Interviewer: An arginine on one of the target's helices stands out, hemmed in by acidic and aromatic binder side chains. The target is glycerol-3-phosphate dehydrogenase (gpsA) from Methanothermobacter thermautotrophicus, with this sequence: MMVTVIGAGSFGTAIAQVLSWNAEMVRLMARRSEVVENINRTRENSAYHPGVKLRDNIEATLMDGSVLEESEYVFMAVPSGNLRSIVRSMNSSLEDKKIVSCIKGIEHPGLKTMSSVIREETGSRTVFSISGPNFADELIRGMTSGITVGASTRYAREIAGLLKSPRIILDHSENVEGVEFCGILKNVYAVAMGILDGQITGENHRHSLLTLCFREMNLILNEMGYGELHDRFCGFGDFLLTSTTDKSRNRTLGLMLGKKMRLSEDSTITIESLRSIRAIRELTEGLELPVLEMVYQTMQEPENVNLYIREFQERISRPEF

The starting minibinder, 105 residues long, reads: SEKEKIVEEFQKRMEEARKLLEEAAETGDREQAEELIEEAWEIAREARDYAEELGDPKLETRAWWMEDEIAYTHFEIAKEFGDKRQARKSWRIFYRAWYQIYKLN

The two are predicted to dock like this:
Amino acid sequence: MMVTVIGAGSFGTAIAQVLSWNAEMVRLMARRSEVVENINRTRENSAYHPGVKLRDNIEATLMDGSVLEESEYVFMAVPSGNLRSIVRSMNSSLEDKKIVSCIKGIEHPGLKTMSSVIREETGSRTVFSISGPNFADELIRGMTSGITVGASTRYAREIAGLLKSPRIILDHSENVEGVEFCGILKNVYAVAMGILDGQITGENHRHSLLTLCFREMNLILNEMGYGELHDRFCGFGDFLLTSTTDKSRNRTLGLMLGKKMRLSEDSTITIESLRSIRAIRELTEGLELPVLEMVYQTMQEPENVNLYIREFQERISRPEF
Amino acid sequence: SEKEKIVEEFQKRMEEARKLLEEAAETGDREQAEELIEEAWEIAREARDYAEELGDPKLETRAWWMEDEIAYTHFEIAKEFGDKRQARKSWRIFYRAWYQIYKLN
Repeated sequence: MMVTVIGAGSFGTAIAQVLSWNAEMVRLMARRSEVVENINRTRENSAYHPGVKLRDNIEATLMDGSVLEESEYVFMAVPSGNLRSIVRSMNSSLEDKKIVSCIKGIEHPGLKTMSSVIREETGSRTVFSISGPNFADELIRGMTSGITVGASTRYAREIAGLLKSPRIILDHSENVEGVEFCGILKNVYAVAMGILDGQITGENHRHSLLTLCFREMNLILNEMGYGELHDRFCGFGDFLLTSTTDKSRNRTLGLMLGKKMRLSEDSTITIESLRSIRAIRELTEGLELPVLEMVYQTMQEPENVNLYIREFQERISRPEF
Repeated sequence: SEKEKIVEEFQKRMEEARKLLEEAAETGDREQAEELIEEAWEIAREARDYAEELGDPKLETRAWWMEDEIAYTHFEIAKEFGDKRQARKSWRIFYRAWYQIYKLN
């Protein structure tokens, strides 16, 4: 089976390597000719994964819909803000493809999931998702990773076949959008844990706050009809990974905010976090979400982080019973 | 009515800016992308002027969302081509747009 991955960034290259063990060939679409040449000539994507040799059955190409002709499955790993335009440019080439979104973002305005954007532009009914605790650097090196497949059962089996290895652990949900929302929510709550870690010490306290963050994440999932996902790799697993490790970019951003450090003005993660926080806040209007509110206020007015943490702590100290 | 005509002009500019932005994101040619981004900015500014003339917070919010999307797209292009100066400029514009949306809501 021929598979195409659109997007040759960190995760796109990692997932292409995973797919290369089961597919006859993986085509990896990149925007820049330098990346294409780097991969095809040297078997590396040095900008994203220096020193990692890619398998010989991965071929890089430029963004060109005609390349999709022989592919049955297409994995989307482009930045969320670019998705609609990229899909639109390849519209007719994607119409009859089985499309798997790997993107953990929401489109603004309109607050649309990535799978929803793809369906709108292509008319396709075969649009799916994957998400889980998958740092790209570990995934590409063949370290054990859990992945949730968001698809109807028939297609979930096919996607599982493409991802199958001794090092990949799979679970499944038919809630395509729910899997996507887990990926979005965990990033917001990873920022929250970073902010709190920046000012609060003690492992009892830290783990109590992790519980409150996860509880709030579950409240949101339940409100949206995705409550069944809480114990999947895309739910608890990914939340725990990104909220507790120094490798988490979102937790690191939160930590800088909590320590009142200046935001990096070239930070992609800052932009992506702001977009996600706004989207979730709009989608959850009417819910009482003290952690989310603290993050939202802090991201907008970081100089006041001490005040927002104090207000948060006062609010959670009130007995609910 | 006069207000309905202003809303129509606003919607026209928003659609034009969105189309230019989509083209900028699709092209692999940096020079063309920069030209499309600059044009999208001019049209988005016109849209915001119409929204401010109406005094409608919902339309003002939408106008700031458009400028946010343009800044985001320009940031991604700048990062792709290693232009740190432009990336930082775009980041600041993006952050300011979010702050304006926050103030309006």

Which arginine is it?

Designer: Target R275, which forms salt bridges with binder D68 and E69 and lies against binder Y72 and F94. These structures and all the outcomes are model predictions, so experiments might show something different. Each mutant is built on the best design so far, the incumbent, and compared with it.

Interviewer: What does N105Q do, in the loop at the binder's C-terminus?

Designer: It is computed to be unfavorable. N105 has no lasting contact with the target, and with the longer glutamine the complex has no reliably predicted arrangement. The contacts don't explain why.

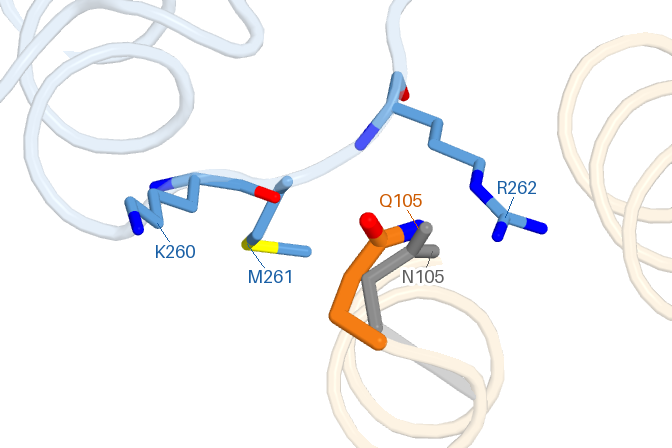
N105Q with target K260, M261 and R262, the old side chain in gray, the new in orange and target residues in blue. In every panel, a dashed line is a polar contact in that particular model; the text counts only contacts that most of the models share.

Interviewer: And E69T, on binder helix 3?

Designer: The modelled interaction gets weaker. E69 pairs with target R275, whereas the mutant's placement is uncertain. Threonine is short and neutral, so it presumably cannot replace that attraction.

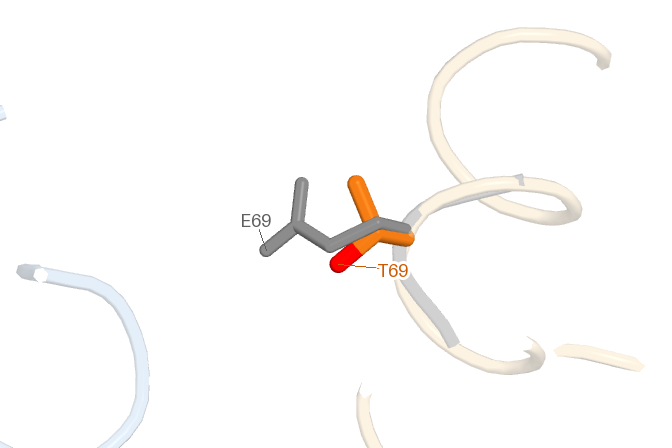
E69T, with no target residue near enough to draw.

Interviewer: What about N105M, at the terminus?

Designer: That is computed to be unfavorable, so the starting design remains the incumbent. A hydrophobic side chain replaces an amide with no steady partner, and the resulting complex is too uncertain to supply a reason.

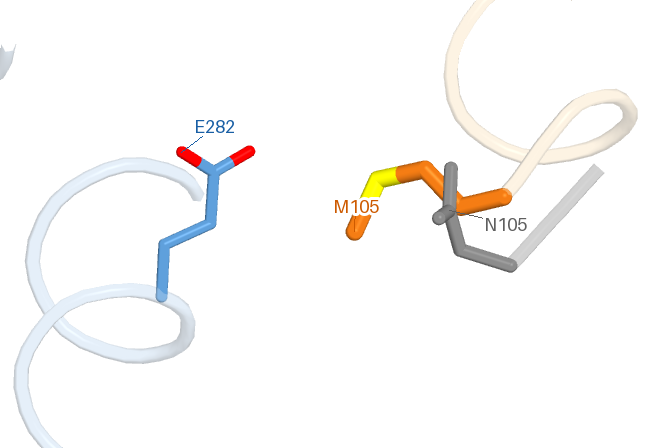
N105M, shown with target E282.

Interviewer: And N105E?

Designer: The modelled interaction gets stronger, and this mutant becomes the incumbent. Where asparagine is unengaged, glutamate forms a salt bridge with target R281 and a hydrogen bond with target Y296, although binder W91 loses contact with target L263 and S264. Glutamine and methionine have similar reach, so the negative charge is probably what matters.

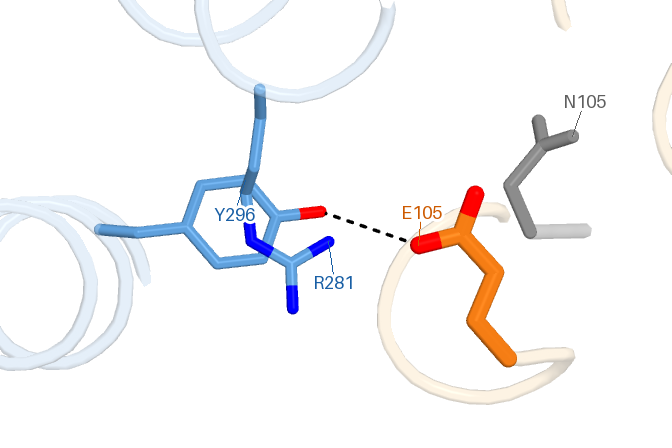
N105E, shown with target R281 and Y296.

Interviewer: How does D68W fare, on helix 3?

Designer: It is computed to be strongly unfavorable. D68 pairs with target R275, and with tryptophan there is no dependable binding geometry. Losing the charge, adding a bulky ring, or both could be responsible.

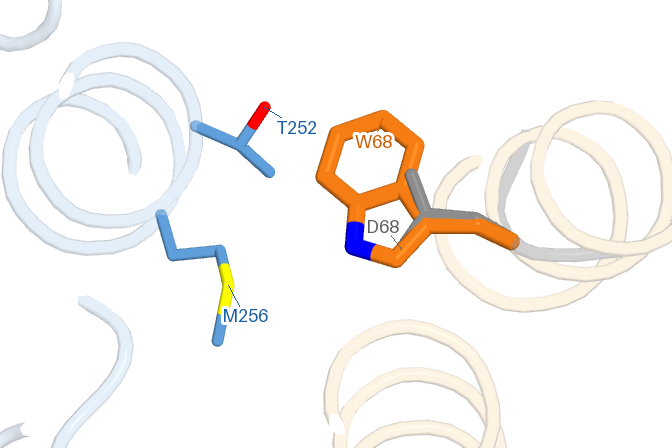
D68W, shown with target T252 and M256.

Interviewer: What happens with Y102V, on helix 4?

Designer: The modelled interaction gets much weaker. The tyrosine rests against target Y296, Q300 and E301, while the valine mutant cannot be placed with confidence. A small branched side chain probably falls short of the surface the ring covers.

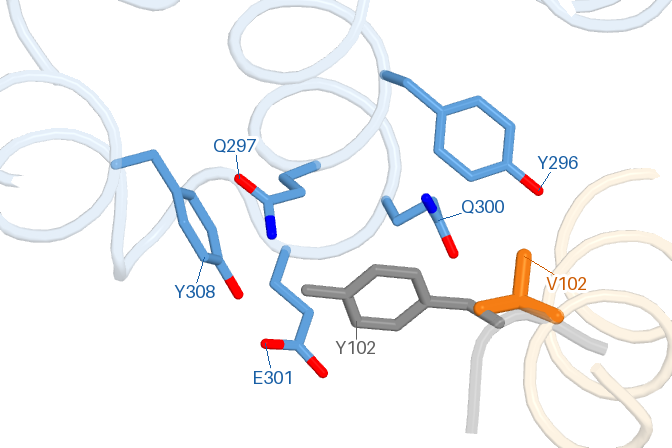
Y102V, shown with target Y296, Q297, Q300, E301 and Y308.

Interviewer: And F75I, on helix 3?

Designer: This mutation is computed to be very unfavorable. F75 lies across target D266, T268 and I271, where a loop runs into a helix. The mutant's contacts are uncertain, but isoleucine is also hydrophobic, which suggests that the ring's size or flat shape matters.

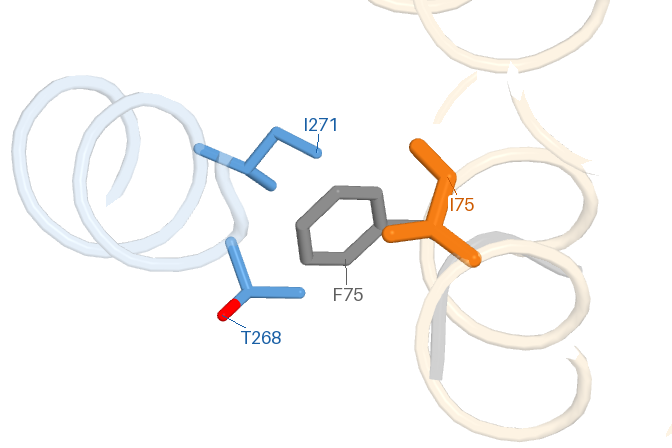
F75I, shown with target T268 and I271.

Interviewer: What about F75R at the same position?

Designer: Here too the modelled interaction gets much weaker, so F75 stays. Arginine could in principle pair with target D266, yet no trustworthy arrangement emerges to replace the ring's packing. Both mutants point to a preference for an aromatic face.

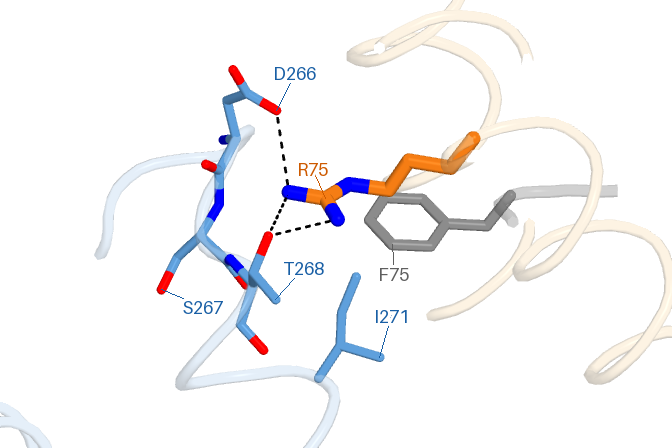
F75R, shown with target D266, S267, T268 and I271.

Interviewer: How does D68E fare, on that same helix?

Designer: It is computed to be favorable, making N105E+D68E the incumbent. The salt bridge moves from target R275 to R278, about a helical turn along. Binder W98 also gains hydrogen bonds, to the backbone of target L274 and from its own backbone to R278, and binder E26 settles against target S85. Unlike tryptophan, glutamate keeps the charge, and its extra methylene plausibly brings R278 within reach.

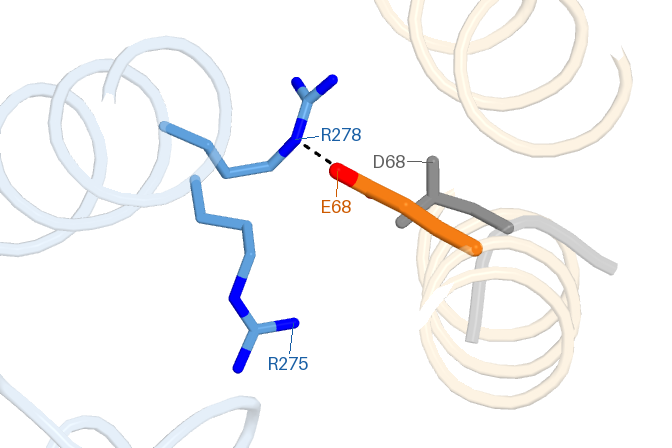
D68E, shown with target R275 and R278.

Interviewer: What does T61Q do, earlier in helix 3?

Designer: The modelled interaction is essentially unchanged, and the incumbent stands. Neither threonine nor glutamine holds a steady contact with the target. Binder W98 shifts its hydrogen bond from the backbone of target L274 to target Q300 and leaves target M299, with no evident net effect.

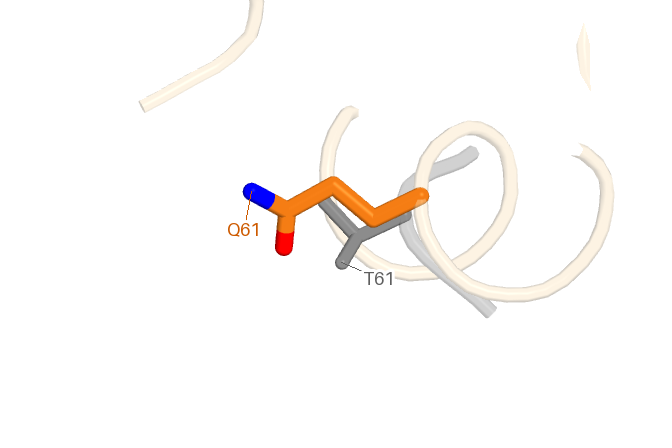
T61Q, with no target residue near enough to draw.

Interviewer: And T61R?

Designer: The modelled interaction gets much stronger, so T61R joins the incumbent. Arginine forms a salt bridge with target E282 from a position that had no partner. Since neutral glutamine makes little difference, the likely explanation is positive charge on a long side chain.

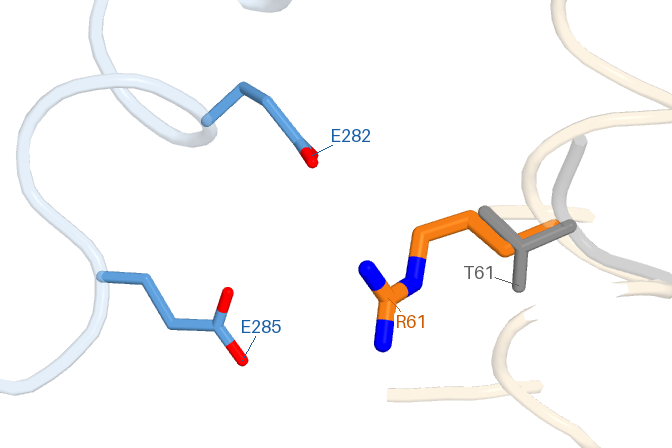
T61R, shown with target E282 and E285.

Interviewer: What comes of W98Y, on helix 4?

Designer: It is computed to be slightly unfavorable, and W98 is kept. Tyrosine preserves the hydrogen bond to the backbone of target L274 and still meets L274, R278 and Q300. It loses the packing against target Y296 and M299 and the hydrogen bond from its own backbone to R278, so the larger ring may fill this site better. Other contacts change too: binder R61 loses its bridge to target E282, for example, while binder Y99 gains a hydrogen bond to target E301.

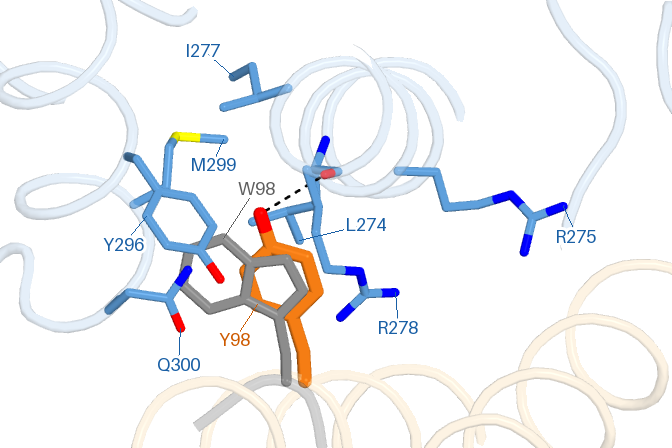
W98Y, shown with target residues including L274, R278, Y296, M299 and Q300.

Interviewer: And M66I, back on helix 3?

Designer: That is computed to be about neutral and is not carried forward. Methionine and isoleucine both only graze target P109. Small gains elsewhere, such as binder W98 meeting target I277, bring no clear benefit.

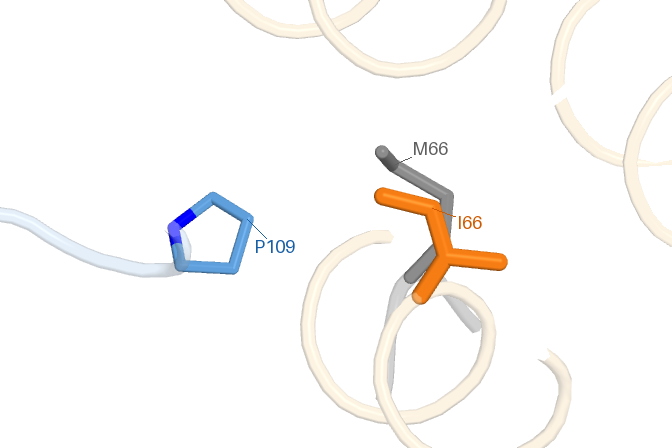
M66I, shown with target P109.

Interviewer: What about Y99S, on helix 4?

Designer: By a slight margin, the modelled interaction gets stronger, and the mutation is kept. Tyrosine leans against target Q300, whereas serine hydrogen-bonds to it. A compact hydroxyl side chain may suit that polar amide a little better.

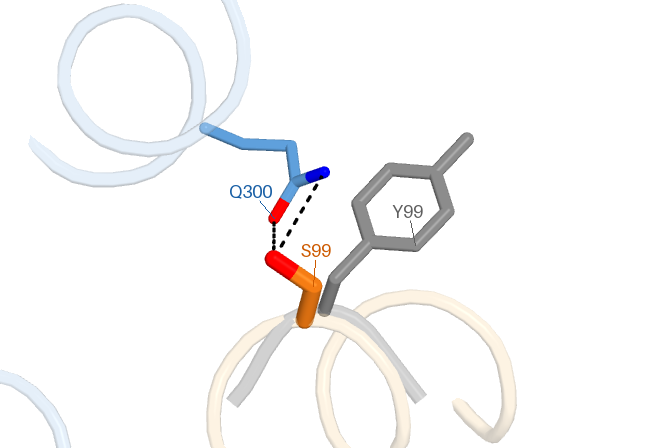
Y99S, shown with target Q300.

Interviewer: Which design ranks highest overall?

Designer: T61R+D68E+Y99S+N105E, whose modelled interaction is much stronger than the starting design's, with a confidently predicted interface. Its sequence is: SEKEKIVEEFQKRMEEARKLLEEAAETGDREQAEELIEEAWEIAREARDYAEELGDPKLERRAWWMEEEIAYTHFEIAKEFGDKRQARKSWRIFYRAWSQIYKLE

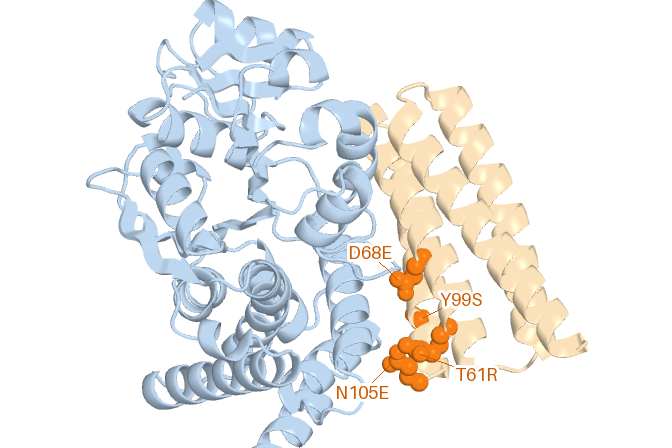
The whole final complex, with the target in pale blue, the binder in pale orange and side chains that differ from the start as orange spheres.

Interviewer: So what does this target want from a binder?

Designer: The predictions favor broad aromatic side chains: binder F75 against target T268 and I271, W98 against target L274, R278 and M299, and Y102 against target Y296 and Q300. Binder W65, Y72, W91, F94 and Y95 extend that surface, though no mutant tests them.

Around the rings, they favor complementary charges with enough reach. Glutamates at binder positions 68, 69 and 105 meet the target's row of arginines, R275, R278 and R281. Arginine is strongly favored at binder position 61, although its bridge to target E282 is not seen in the final complex, so that explanation stays tentative. Serine has a slight edge at binder position 99.

The predictions argue against replacing the rings at binder positions 75 and 102 with small branched side chains, against arginine at 75 and, mildly, against a smaller ring at 98. They also disfavor the uncharged side chains tried at 68, 69 and 105, where the target presents positive charge.